Student: The target is a glycosyltransferase family 2 protein from Holdemania: MKTLVIIPAYNESSNIVNVINNLDNYYNNYDYIVINDCSTDNTESILNVNNIRHITLPVNLGLAGAVQTGYKYAWENGYECAIQFDGDGQHEAIFISTMIKEIEKGADIVQWH

The starting antibody Fv, numbered sequentially along each chain, is: VH: QVQLVQSGAEVKKPGSSVKVSCKASGGTFSTSAYSWVRQAPGQGLEWMGWILLYFDDTNYAQKFQGRVIITADESSNTAYMELNSLKSEDTAVYYCAKSPSLRRGAVLLFNPRIMHIWGQGTMVTVSS VL: DIVLTQTPLSLPVSLGDQASISCRSSQSLVNSNGNTYLHWYLQKPGQSPKLLIYKVSNRFSGVPDRFSGSGSGTDFTLKISRVEAEDLGVYFCSQALGGTPITFGAGTKLELK

Predicted complex (target, then binder):
Amino acid sequence: MKTLVIIPAYNESSNIVNVINNLDNYYNNYDYIVINDCSTDNTESILNVNNIRHITLPVNLGLAGAVQTGYKYAWENGYECAIQFDGDGQHEAIFISTMIKEIEKGADIVQWH
Amino acid sequence: QVQLVQSGAEVKKPGSSVKVSCKASGGTFSTSAYSWVRQAPGQGLEWMGWILLYFDDTNYAQKFQGRVIITADESSNTAYMELNSLKSEDTAVYYCAKSPSLRRGAVLLFNPRIMHIWGQGTMVTVSS
Amino acid sequence: DIVLTQTPLSLPVSLGDQASISCRSSQSLVNSNGNTYLHWYLQKPGQSPKLLIYKVSNRFSGVPDRFSGSGSGTDFTLKISRVEAEDLGVYFCSQALGGTPITFGAGTKLELK
């Protein structure tokens, strides 16, 4: 199951690198993308300097709009599963791996009723 | 369990239009994809197009571009297919079909490339 | 549009026979995401089509294990190890490589001798 983790970001300059580093510490069958929701702090600069995969929105759409942008990206790029991850810190990154494992135990979505 | 119930059979004259409905019960409507597929008598299956509800995005097979309009009404959980400028060659059974989708908290599962649930079909006869 | 060529168009059998249906694509059905979007549907007399096999070899829920799918690239096969009366009908292969347009083979009618 090809999975994309969607990370909405608005003014997350102090936190976003730690979030990405925590995700990179796990062997998971998923990709990620940051949706930078027109941040007004150094978030964009930090994403660029660290070569973090992202899309920057030209206007602030809010959490729902940023997440919808991420889901559309997942659709357009052949992902079958998209996970909204808008938490911070190491413990939330661990929970992504757990969520993917629970979904994989539930079999392929085509077999779900 | 998801069920798709389509509107009843129609008899139409050449040059007219038909609008077929497909009501979904059960499951998640707003994150689903719905395709329309037709089958002329004694013939195979022909995909006409789809609507991706979450994105309000439609796509049509080139053969039907300009004649087909696929829409949906979330308030009634109903997808629609309208075919204009009908010809006798449009006589067929018209099926709606749903692709797998599931919203579970922060997780969206979807696979619009698979049609796993089909309506009962709607016979449209075009004759003068 | 991607053309799918099914052979044979008619397959007469006795109950208990093994049956084999071929589907050949005008181009590779392997997506850049690594999935192969080749599916099999069965339409029993007087019924709507029903999904049997998705992504080459995965049986849909409730499909007996006497059905198996195989193949790669452009050449695909559906096998029925022991034909039962409920298996009679028309089998269609379908491709959804780019998501649109979806196309079908002309169908193979599995019928009694």
């Amino acid at each position: 199951m090809k999975t994309l983790v969607i990370i909405p970001a608005y003014n997350e300059s102090s936190n976003i690198v730690n979030v990405i580093n925590n995700l990179d510490n796990y062997y998971n069958n998923y990709d990620y993308i940051v949706i930078n929701d027109c941040s007004t702090d150094n978030t964009e600069s930090i994403l660029n300097v660290n070569n973090i995969r992202h899309i920057t929105l030209p206007v602030n759409l809010g959490l729902a709009g940023a997440v919808q942008t991420g889901y559309k990206y997942a659709w357009e790029n052949g992902y079958e599963c998209a996970i909204q991850f808008d938490g911070d810190g190491q413990h939330e990154a661990i929970f992504i791996s757990t969520m993917i494992k629970e979904i994989e135990k539930g079999a392929d979505i085509v077999q779900w009723h | 369990q998801v069920q798709l119930v389509q509107s009843g059979a129609e008899v139409k004259k050449p040059g007219s239009s038909v609008k077929v409905s497909c009501k979904a019960s059960g499951g998640t409507f707003s994150t689903s994809a719905y395709s329309w597929v037709r089958q002329a008598p004694g013939q195979g299956l022909e995909w006409m197009g789809w609507i991706l509800l979450y994105f309000d995005d439609t796509n049509y097979a080139q053969k039907f571009q300009g004649r087909v309009i696929i829409t949906a009404d979330e308030s009634s959980n109903t997808a629609y297919m309208e075919l204009n400028s009908l010809k006798s060659e449009d006589t067929a059974v018209y099926y709606c079909a749903k692709s797998p989708s599931l919203r579970r908290g922060a997780v969206l599962l979807f696979n619009p490339r698979i049609m796993h649930i089909w309506g009962q079909g709607t016979m449209v006869t075009v004759s003068s | 549009d991607i053309v799918l060529t099914q052979t044979p168009l008619s397959l007469p059998v006795s109950l208990g026979d093994q049956a084999s249906i071929s589907c050949r694509s005008s181009q590779s059905l392997v997506n850049s995401n690594g999935n192969t979007y080749l599916h099999w549907y069965l339409q029993k007399p007087g019924q709507s089509p029903k999904l049997l096999i998705y992504k080459v070899s995965n049986r849909f829920s409730g499909v007996p294990d006497r059905f198996s799918g195989s193949g790669s690239g452009t050449d695909f096969t559906l096998k029925i190890s022991r034909v039962e009366a409920e298996d009679l009908g028309v089998y269609f292969c379908s491709q959804a490589l780019g998501g649109t347009p979806i196309t079908f083979g002309a169908g193979t009618k599995l019928e009694l001798k």

Tutor: Every structure and outcome here is computed by a model, and binding has not been measured.

Student: The first mutant has heavy-chain L108Q, L109I and N111D with light-chain K55A. The leucines touch target Y71, A82 and a patch around I103, while the asparagine and lysine bond to target E80.

Tutor: It ranks lower than the starting design, which remains the parent. No reliable pose emerges. Plausibly, losing a positive charge and adding a negative one beside target E80 hurts, though no swap is isolated.

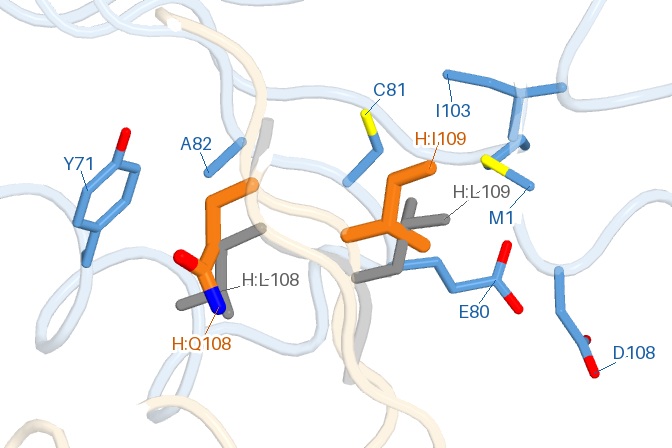
Heavy-chain L108Q and L109I near target Y71, A82 and I103, with old side chains gray, new ones orange and target residues blue. Each close-up shows one of several predicted models, with close polar atoms joined by dashes; the text counts only contacts that most of the models share.

Student: What about heavy-chain P100F, S101E and A106F with light-chain Y54K? The proline touches target I109 and V110, the serine grazes I109, the alanine bonds to Y71 and Q84, and the tyrosine meets D108, V110 and Q111.

Tutor: The swaps are predicted to be tolerated, ranking about level, so the parent stays. In a shifted pose, heavy-chain F106 keeps the backbone bond to target Q84 and reaches H91, while light-chain K54 forms a salt bridge with target D108. Gains may offset losses.

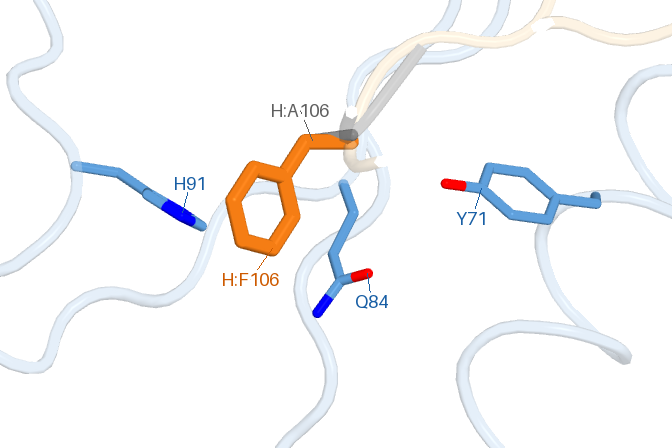
Heavy-chain A106F with target Y71, Q84 and H91.

Student: Heavy-chain W50 lies against target W75, and heavy-chain L108 against target Y71. What do W50L and L108E do?

Tutor: This mutant is expected to be a weaker binder, and its placement is uncertain. A smaller side chain and a charged one probably cover those aromatic rings less well.

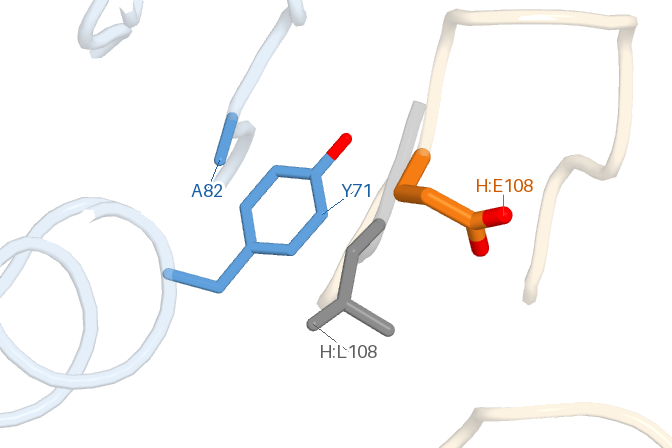
Heavy-chain L108E with target Y71 and A82.

Student: And heavy-chain L52E with F110N? Both old residues touch target W75, and the phenylalanine also meets A74 and the backbone of E80.

Tutor: They are predicted to be damaging. There is no dependable pose to inspect, but polar groups likely suit this hydrophobic patch poorly.

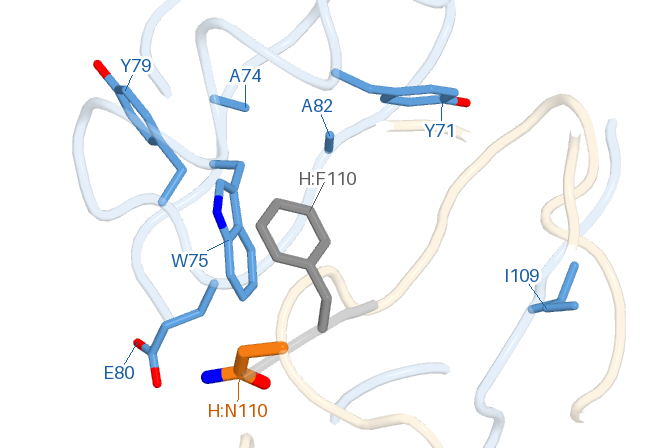
Heavy-chain F110N with target A74, W75 and E80.

Student: Heavy-chain P100 and I114 both rest on target V110. How do P100R and I114L fare?

Tutor: The mutant ranks lower, with no convincing pose. Altered loop shape or fit could be responsible, but the swaps cannot be separated.

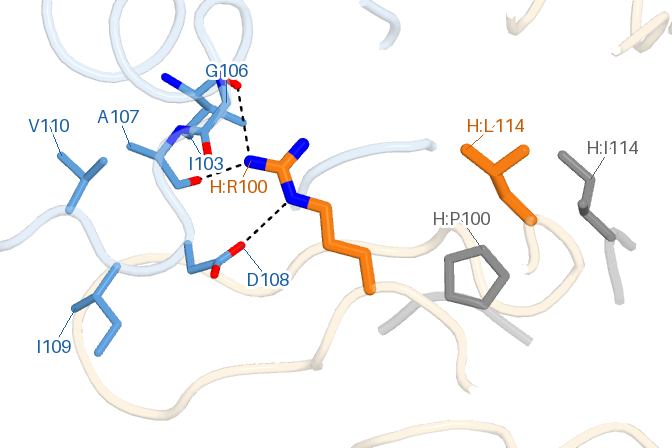
Heavy-chain P100R and I114L near target D108, I109 and V110.

Student: Light-chain G99 makes no lasting contact with the target. What does G99L do alone?

Tutor: It ranks higher and becomes the parent. The leucine reaches target E76, and heavy-chain F110 gains target Y79. A few contacts disappear elsewhere, but filling unused space apparently outweighs them.

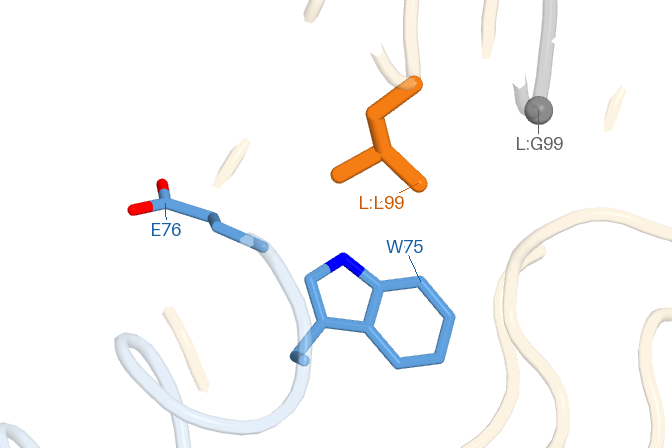
Light-chain G99L with target W75 and E76.

Student: Next come heavy-chain L52I and light-chain N35Y. The leucine touches target W75, and the asparagine just brushes target G78.

Tutor: The pair is predicted to be advantageous and is carried forward. The isoleucine keeps target W75, while the tyrosine lies against target K2 and E80 and hydrogen-bonds to the K2 backbone. Its longer reach may help, although either swap could contribute.

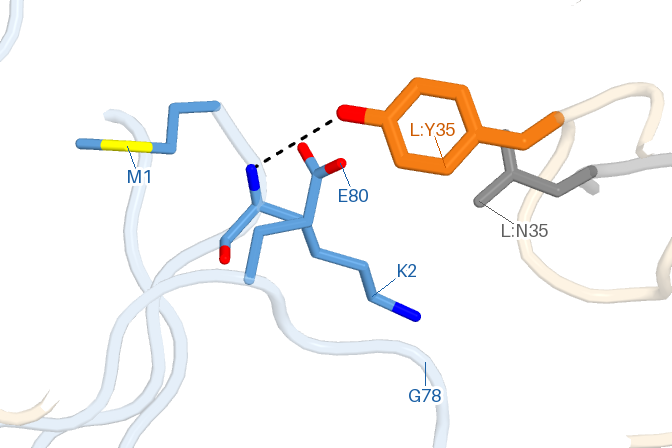
Light-chain N35Y with target K2, G78 and E80.

Student: Heavy-chain L109 now sits among target C81, I103, I109 and W112. What about L109Y?

Tutor: Expect a much weaker binder. The tyrosine keeps target W112 but trades the other three for M1 and E80. Its larger, polar-tipped ring probably fits the leucine's hydrophobic niche badly.

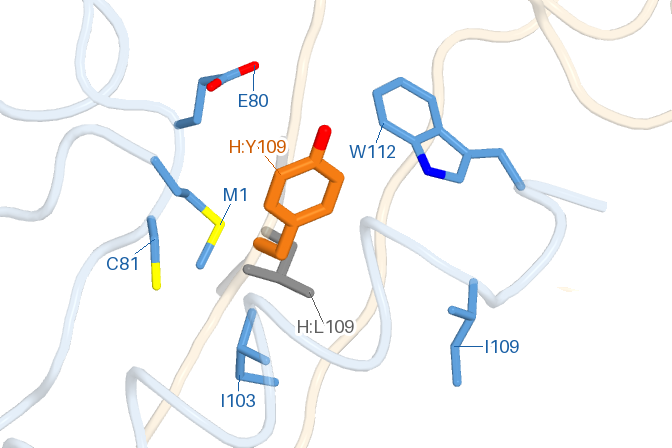
Heavy-chain L109Y with target M1, E80, C81, I103 and W112.

Student: And light-chain Y54N with L99F? The tyrosine bonds to target D108 and covers V110, and the leucine now touches target W75.

Tutor: That mutant ranks far lower and cannot be placed reliably. Asparagine may be too small to replace the ring, or phenylalanine too bulky beside target W75.

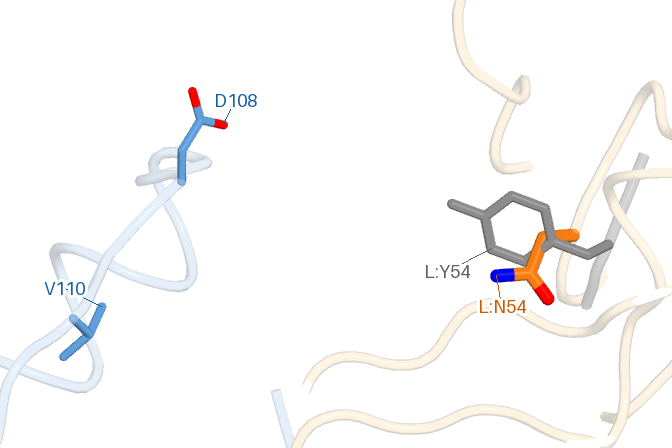
Light-chain Y54N with target D108 and V110.

Student: Heavy-chain A106 bonds through its backbone to target Y71 and Q84, and heavy-chain P112 leans on target W75. What follows from A106G and P112I?

Tutor: They are predicted to be severely damaging. The pose moves, though isoleucine still touches target W75. Glycine keeps both bonds but stops nestling against target Q84. Adding glycine while removing proline may leave the CDR-H3 loop too flexible.

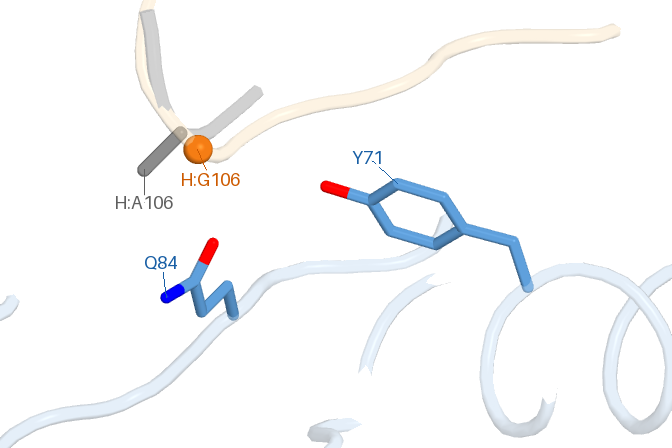
Heavy-chain A106G with target Y71 and Q84, the old binder laid onto the new pose.

Student: Consider heavy-chain P100M and S101L with light-chain Y35I and F60Q. The proline and phenylalanine touch target V110, the serine bonds to H113, and the tyrosine meets K2 and E80.

Tutor: It ranks far below the parent, without a trustworthy pose. Removing two aromatic contacts may matter, but four swaps obscure the cause.

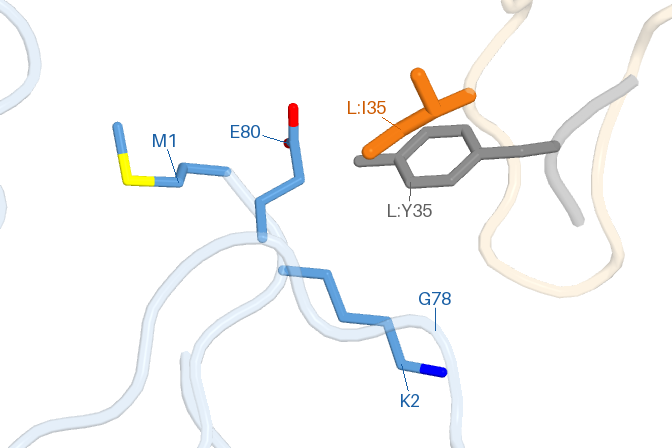
Light-chain Y35I with target K2, G78 and E80.

Student: What of heavy-chain L109F with light-chain Y35F, K55G and L99G? In order, the old residues contact the target's I103 niche, K2, E80 and W75.

Tutor: A much weaker binder is expected, and its pose is unresolved. It removes the lysine that pairs with target E80 and undoes the helpful light-chain leucine. The new heavy-chain ring may also crowd its niche.

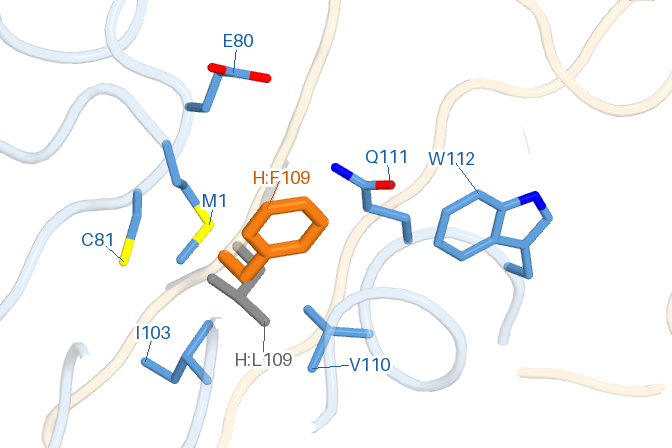
Heavy-chain L109F with target C81, I103 and W112.

Student: Another mutant has heavy-chain I52L, P100K and L108F with light-chain Y35N, so two positions revert. The old residues touch target W75, V110, Y71 and K2, respectively.

Tutor: It ranks higher and is the new parent. The pose changes, with heavy-chain L52 still on target W75 and heavy-chain F108 keeping target Y71 and the A82 backbone bond. The lysine and asparagine make no persistent contact. Ring-to-ring packing with target Y71 might help, but the contacts do not clearly explain the gain.

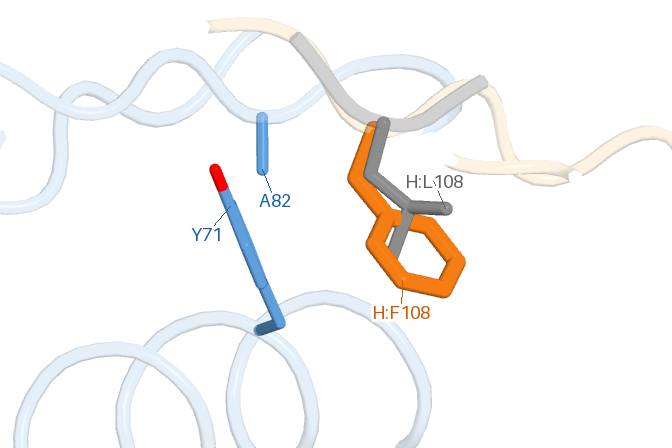
Heavy-chain L108F with target Y71 and A82.

Student: Heavy-chain R103 only skims target Y71, and heavy-chain P112 rests on target W75. How about R103L with P112R?

Tutor: This is expected to be a stronger binder, and both swaps are kept. As the pose adjusts, leucine settles against target Y71. Arginine lies along target W75 and G78 and hydrogen-bonds to the backbones of W75 and Y79. Hydrophobic cover and bonding to carbonyls near the helix end may both contribute.

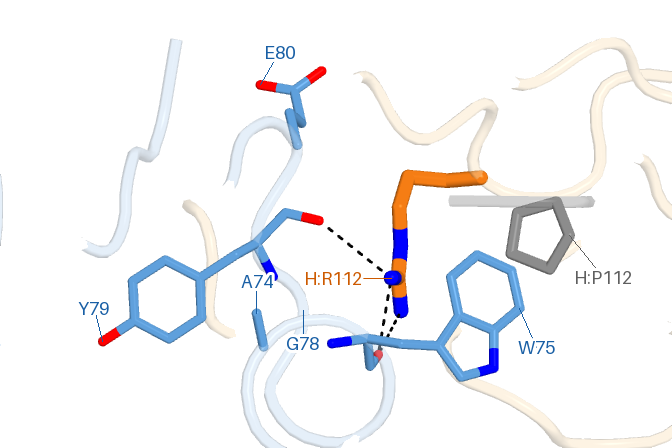
Heavy-chain P112R with target W75, G78 and Y79, the old binder laid onto the new pose.

Student: And heavy-chain S101L and A106R with light-chain N33E and N35H? The serine grazes target I109, the alanine bonds to Y71 and Q84, and the asparagines bond to target G78 and E80.

Tutor: The set is predicted to be highly damaging. Leucine reaches target W75 and arginine keeps the backbone bonds, but both asparagine hydrogen bonds vanish. Those losses, and a new negative charge near target E80, are plausible causes.

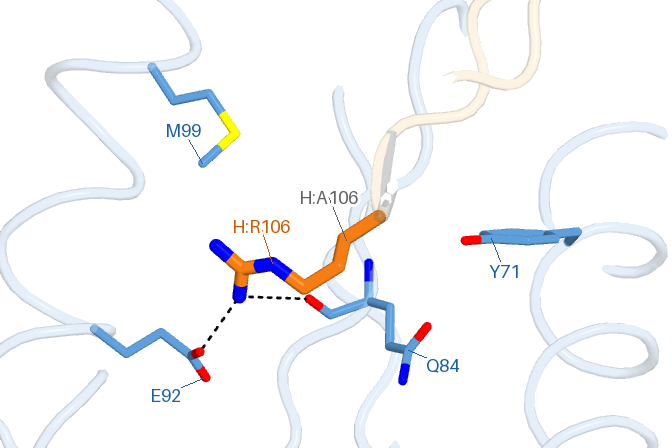
Heavy-chain A106R with target Y71, Q84 and E92.

Student: Which design comes out best overall?

Tutor: The one with heavy-chain P100K, R103L, L108F and P112R plus light-chain G99L. It ranks far higher than the start, and its interface is confidently predicted: VH: QVQLVQSGAEVKKPGSSVKVSCKASGGTFSTSAYSWVRQAPGQGLEWMGWILLYFDDTNYAQKFQGRVIITADESSNTAYMELNSLKSEDTAVYYCAKSKSLLRGAVFLFNRRIMHIWGQGTMVTVSS VL: DIVLTQTPLSLPVSLGDQASISCRSSQSLVNSNGNTYLHWYLQKPGQSPKLLIYKVSNRFSGVPDRFSGSGSGTDFTLKISRVEAEDLGVYFCSQALGLTPITFGAGTKLELK

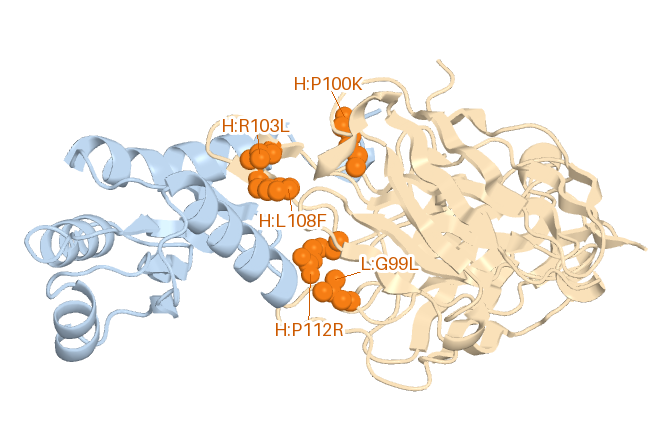
The whole final complex, with the target pale blue, the binder pale orange and side chains that differ from the start as orange spheres.

Student: So what does this target want from a binder?

Tutor: The predictions favor a CDR-H3 whose backbone pairs with target Q84, A82 and E80 through heavy-chain A106, F108 and F110. They also favor hydrophobic cover for two target rings: heavy-chain Y54, F55, L103 and F108 around target Y71, and heavy-chain W50, L52 and F110 with light-chain L99 around target W75. Heavy-chain L109 suits the niche by target C81, while heavy-chain I114 and light-chain Y54 and F60 cover target V110.

Between these patches, the preference is for hydrogen-bond donors and positive charge: heavy-chain R112 and light-chain N33 for the target backbone, and light-chain N35 and K55 for target E80.

The clearest thing to avoid is tyrosine at heavy-chain 109. With less certainty, since the swaps come in groups, the predictions disfavor polar replacements at heavy-chain 52, 108 and 110, acidic residues near target E80, and swaps likely to loosen CDR-H3.